# Side-chain changes in a minibinder against PhoU

The target is the bacterial phosphate-specific transport system accessory protein PhoU.

Target sequence: MREYYHSELDEVVHQLVTMSDSVQIAVRDATTALLDANVSVAERVIAGDLRIDAMHDELEQRCFTLLARQAPVAGELRTIVAATQVVADIGRTGDLAKHIAEIARMRYPDHAVPEPLVDSFRRMSDVAQEMVGKAGRTLLDRNLEEAHELVDDDDEMDNLRSSQFRQIVSEEWSHGVDKAVEKAVDAALLGRYYERIADHAVAMGRRIIYIITGEAPEGDDWPTT

Starting binder sequence: MSKKEKKKLRKKLIKEFKVLLRYLFDFVIEAMRDYYKGKISYEEMERRIKIAKDIAQAGENKL

Co-folded model of the target and the binder:
């Protein structure tokens, strides 16, 4: 019975990695739709969220079933609780990718992202995708140092957000960007979505640290949405 | 102050600046919307944006 229980926990982890890979692709494709004003790609990302939601629901139910019916010991309980929270982090990342694609669709045939911000949003997406991928690899490998690197290394997204603020408040923005208010609103919301994707990847790193060590990272509070 | 203490302080200040920046984004967007809806003058919008810029700069200088 204990061997079956550990086999089920390992299967949950592999399914989490598969779901994480699907969400990373969704972020990439949402960004392609956004930057290229490509409504066909946007529609595929939005429709594809149904599969990510199904993976979320199945994994959440598996975690609950293991928790409720298998009488886990302390280490197994840590793993199941953390896995439930990781399912939620990945699911919210998928929702954020869908929201990015929805903005791209809403502004079609116009570009939601004006030319001065294209490179910064491309970089935000690259950073977000890298962090999601690292969280997935760290989950699979259960590598403590990789988890700490993920948790501690988030300056680039913050720098990109600060730079974006300075551009939006600049005189060049209000005089040089067609539909400046609409695009400022979109840029602020989009930037927040990429920032939240990175935050969820960091949260996954903290949950992996808890699985490995039994200690909550940097205090007694667990990160939430 | 030790290297470890300096790193912890910097992380705290960056976290606080991140929160401040989110509020300043909202404040600026609201000022722009109010101007385009005719609720405030162009001069009032620019005054509000300048306030947000000054607060952002002060917060960034603490880093």

All structures and binding outcomes here are computed predictions, and none has been tested by experiment.

## The surface around target F165 and V169

The change V28E reduces predicted binding relative to the starting binder, which is the initial reference. V28, on binder helix 1, rests against target F165 and V169, whereas the glutamate design cannot be placed reliably. Burying a charge against these nonpolar side chains is probably costly.

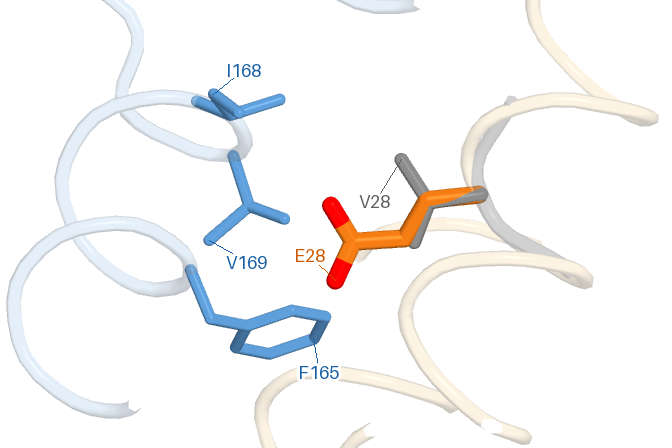
V28E is overlaid on the reference pose, with the old side chain in gray, the new one in orange, and target F165, I168 and V169 in blue. Dashes in these pictures mark polar contacts in a single prediction; the discussion ignores those that don't recur across predictions.

R22V+F25V ranks lower than the reference. Binder R22 lies against the like-charged target R192, and binder F25 spans target R161, Q164, F165, I168 and A188. With both valines, the binding mode is uncertain. Losing the broad aromatic surface may outweigh any relief of repulsion, although the effects are not separated.

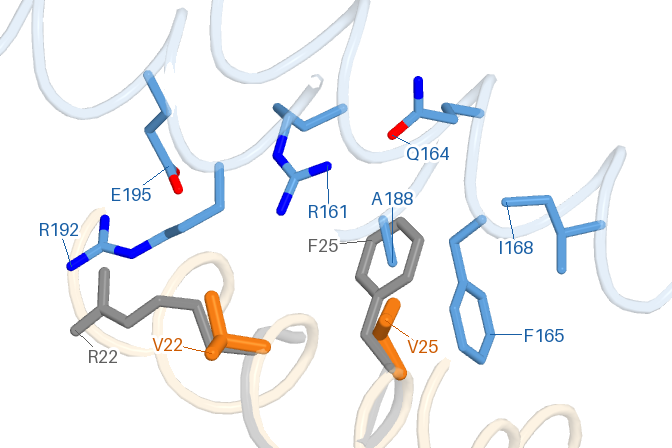
R22V+F25V is overlaid on the reference pose near target R161, F165, I168, A188 and R192.

L24I+K53W is predicted to destabilize the complex. In the reference, binder L24 meets target F165, while K53 on binder helix 2 leans on target V169 and hydrogen-bonds to its backbone. The new design yields no dependable arrangement. Either the altered branching of isoleucine or the bulk of tryptophan could be responsible.

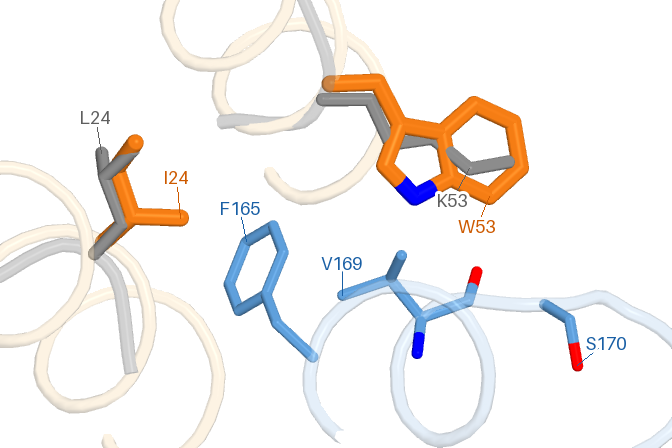
L24I+K53W is overlaid on the reference pose beside target F165, V169 and S170.

## The margins near target S162 and E171

With F17T, predicted binding is reduced. Binder F17 only grazes target S162, so direct contact does little to explain why the threonine design lacks a well-defined position. The ring may support the binder's own fold, or threonine may suit the helix less well.

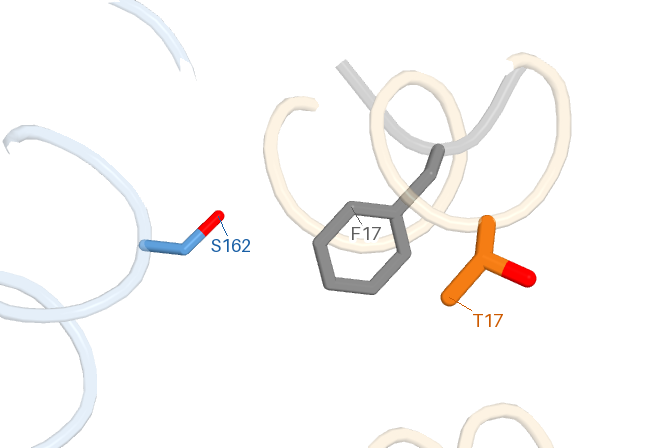
F17T is shown with target S162.

E46K ranks far higher and becomes the reference. E46, on binder helix 2, has no persistent partner on the target, and K46 just reaches target E171. So light a contact hardly accounts for the size of the effect. A plausible reason is electrostatic: a positive charge replaces a negative one near the acidic target loop carrying E171 and E172.

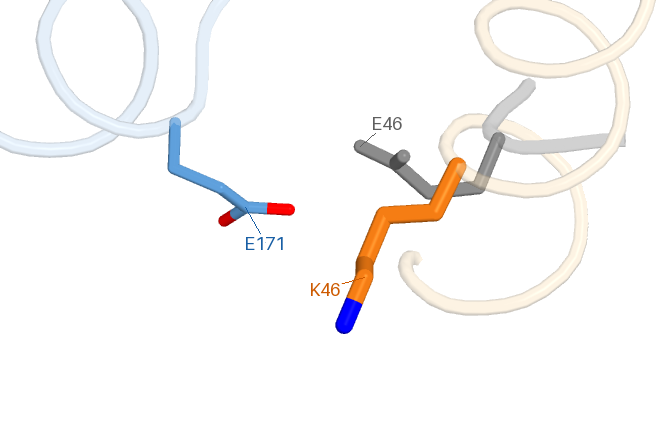
E46K is shown with target E171.

## The target helix from R161 to V169

I49L+K53G improves predicted binding, and both changes join E46K in the reference. Binder L49 keeps the contact that I49 makes with target V169. Binder K53 also sits against V169, whereas G53 only brushes it and target F165. Elsewhere, binder E60 gains a hydrogen bond to target S162. Removing the long lysine may let helix 2 settle more comfortably, but the leucine could contribute as well.

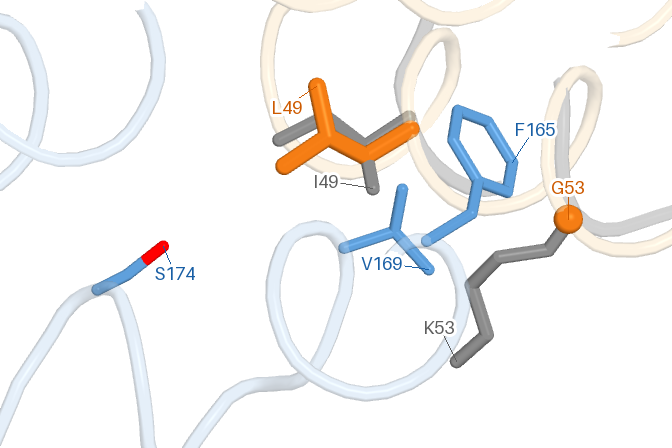
I49L+K53G is shown with target F165, V169 and S174.

L21A greatly reduces predicted binding. Binder L21 nestles among target R161, S162 and F165, and the alanine design has no reliable placement. A methyl group is probably too short to fill the space that leucine occupies beside the aromatic ring.

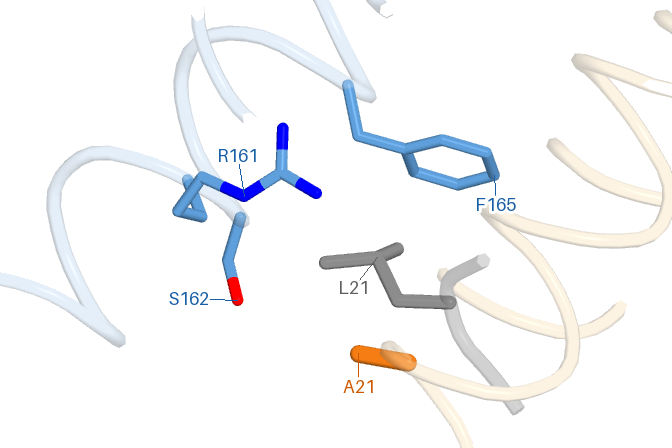
L21A is shown with target R161, S162 and F165.

The L24V design ranks far lower than the reference. Binder L24 presses against target F165, and with valine the geometry of the complex becomes uncertain. Valine is also nonpolar, but it is shorter and branches closer to the backbone, which suggests that reach and shape matter here.

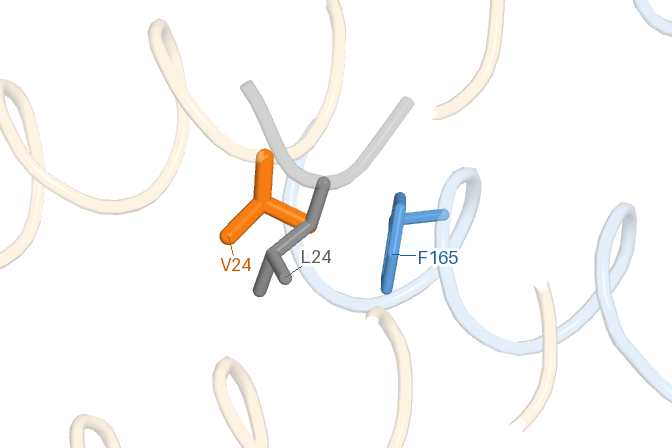
L24V is shown with target F165.

## The acidic patch around target D152

K11A+L21V is predicted to destabilize the complex severely. Binder K11 forms salt bridges with target D152 and D220, though it also lies near the positive R206, and binder L21 contacts target R161, S162 and F165. Neither replacement keeps a steady contact. Binder K15 now touches target D221, while binder E60 loses its hydrogen bond to target S162. Given the L21A result, shortening the leucine is a likely contributor, but the share due to K11A is unknown.

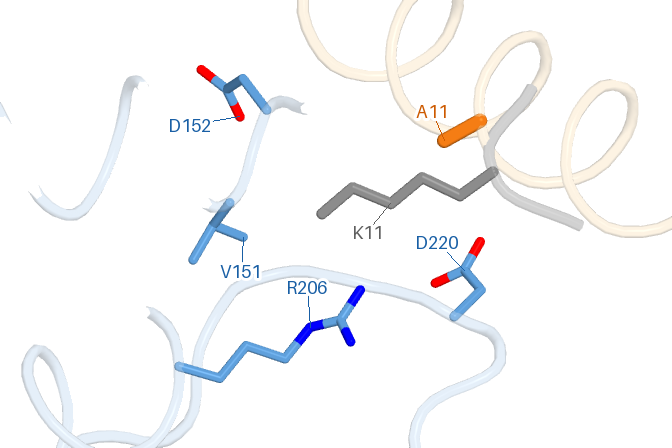
K11A is shown with target V151, D152, R206 and D220.

K7Q leaves predicted binding essentially unchanged and is not carried forward. The salt bridge from binder K7 to target D152 disappears, and glutamine finds no lasting partner. Binder K11 also ceases to crowd the like-charged target R206. These effects may offset each other, or the salt bridge may be worth little, as is common for ion pairs exposed to water.

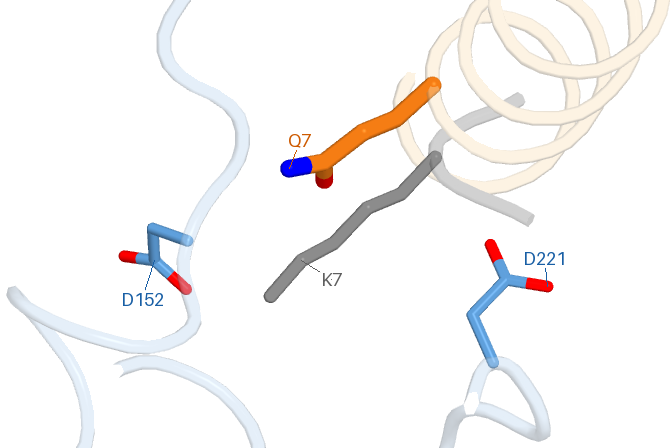
K7Q is shown with target D152 and D221.

## The target helix around V181

Y36L ranks higher and is added to the reference. Binder Y36 touches target V181, while L36 fits against D178, V181 and E182. Further along helix 1, binder R22 and D26 gain salt bridges to target D199 and R192, respectively, and binder I29 reaches target A188. Binder K7 and R10 lose their respective bridges to target D152 and D155, and binder K11 is no longer near target R206. Leucine may fit this surface better than the larger ring, allowing the middle of the helix to engage at the expense of its N-terminal end.

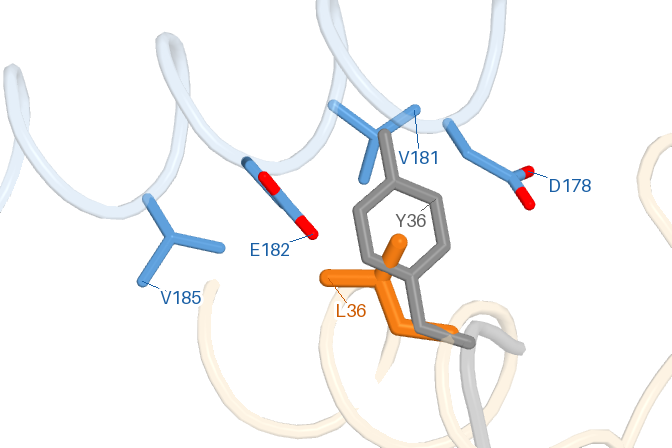
Y36L is shown with the previous binder overlaid on the new pose, beside target D178, V181, E182 and V185.

## Side chains facing target V169 and F165

With G53A, predicted binding is about the same, and the reference keeps glycine. Binder G53 skims target F165 and V169, while alanine makes fuller contact with V169. The hydrogen bond that binder K46 makes to the backbone of target E171 in the reference is lost. There appears to be room for a methyl group, but no net benefit from it.

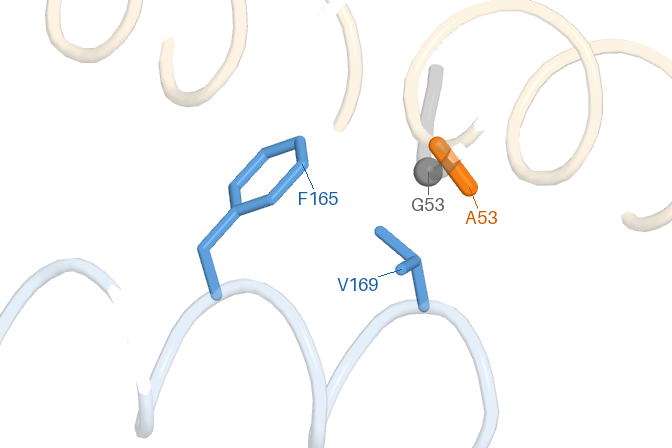
G53A is shown with target F165 and V169.

G53V ranks lower than the reference. Like alanine, valine contacts target V169, and binder K46 loses its hydrogen bond to target E171. In addition, target R192 loses its salt bridge with binder D26 and lies against the like-charged binder R22. Since glycine and alanine perform similarly, the larger, branched valine may fit poorly in this helix and shift how the binder sits.

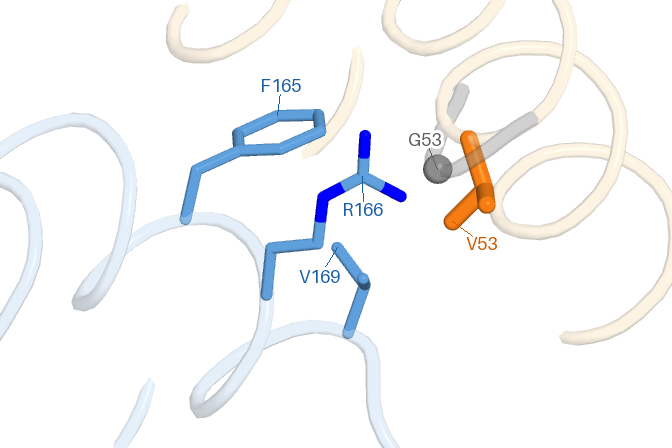
G53V is shown with target F165, R166 and V169.

L24V, now made in the reference carrying Y36L, reduces predicted binding. Binder V24 keeps leucine's contact with target F165, although the bond between binder K46 and target E171 is lost. That loss is tolerated in G53A, so a poorer fit against F165 is the likelier cause. The penalty is smaller than before, perhaps because the contacts accompanying Y36L help hold the binder in place.

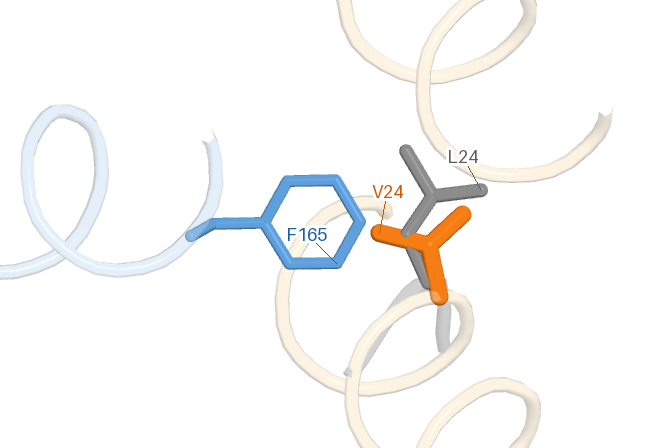
L24V is shown beside target F165.

## The rim at target W173, V177 and D178

Y35L+Y42L ranks about level with the reference and is not retained. Binder Y35 covers target V177, D178 and V181 and hydrogen-bonds to D178, while L35 keeps only V181. Binder Y42 meets target W173 and V177, while L42 keeps only W173.

Elsewhere, binder K18 gains contact with target E195, and target R192 trades its salt bridge with binder D26 for contact with binder R22. Binder R33 and K46 lose their links to target V185 and E171, respectively. The contacts do not explain why these losses cost so little.

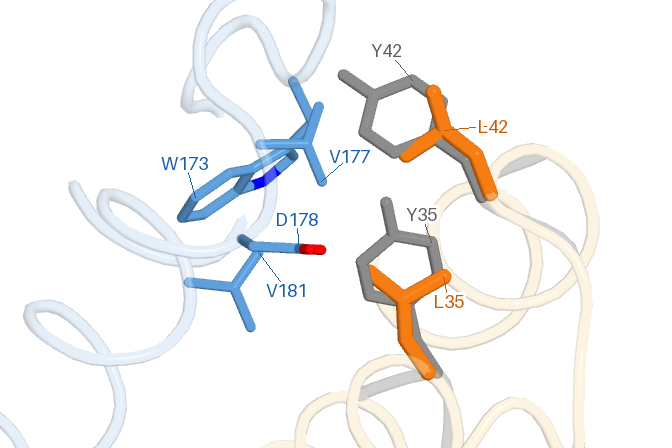
Y35L+Y42L is shown with target W173, V177, D178 and V181.

Y35H has no clear effect on predicted binding, so the reference stands. Histidine stays against target V181 but gives up tyrosine's contacts with V177 and D178, including the hydrogen bond. Binder E60 gains a hydrogen bond to target S162, while binder M32 and Y42 part from target I168 and V177, respectively. Together with the preceding design, this suggests that the bond to D178 is dispensable.

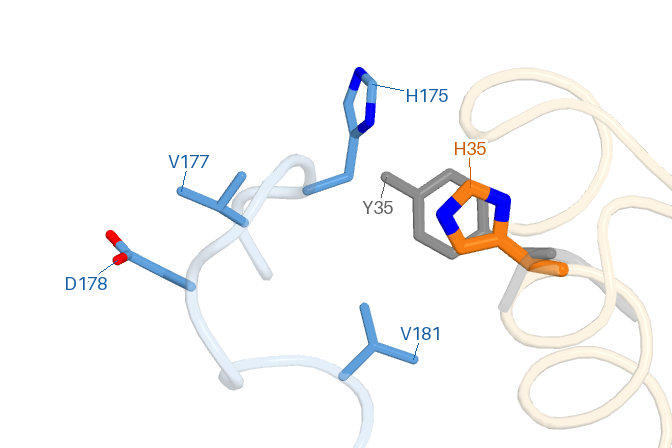
Y35H is shown with target H175, V177, D178 and V181.

## The interface as a whole

The best design overall is Y36L+E46K+I49L+K53G. It ranks far higher than the starting binder, and its interface is predicted with confidence.

Its sequence is: MSKKEKKKLRKKLIKEFKVLLRYLFDFVIEAMRDYLKGKISYEEMKRRLKIAGDIAQAGENKL

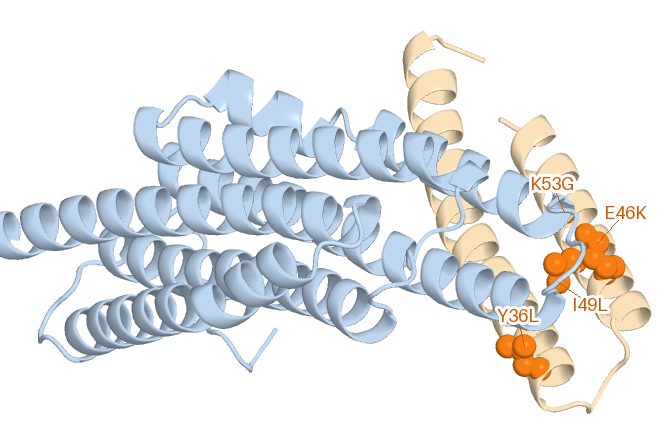
The whole complex is shown with the target in pale blue, the binder in pale orange, and the side chains changed by Y36L+E46K+I49L+K53G as orange spheres.

The predictions favor a nonpolar binder face centered on target F165, which is surrounded by binder L21, L24, F25, V28 and A56. The evidence is clearest for leucine at positions 21 and 24, while the case for an aromatic ring at 25 rests on its contacts and a paired change. Binder I29, M32 and L36 extend this face along the target helix from V181 to L189, with leucine preferred over tyrosine at 36.

On binder helix 2, the models favor lysine over glutamate at 46, near the target's acidic loop. Opposite target V169, they favor leucine at 49 combined with glycine or alanine at 53. Complementary charges border the nonpolar face: binder K18 and R22 meet the acidic surface at target D158 and D199, binder D26 pairs with target R192, and binder E60 with target R166. Binder positions 7, 35 and 42 tolerate the replacements tried.

The predictions argue against shortening binder L21 or L24, placing a negative charge at 28 or 46, replacing F17 with threonine, or putting a branched side chain such as valine at 53.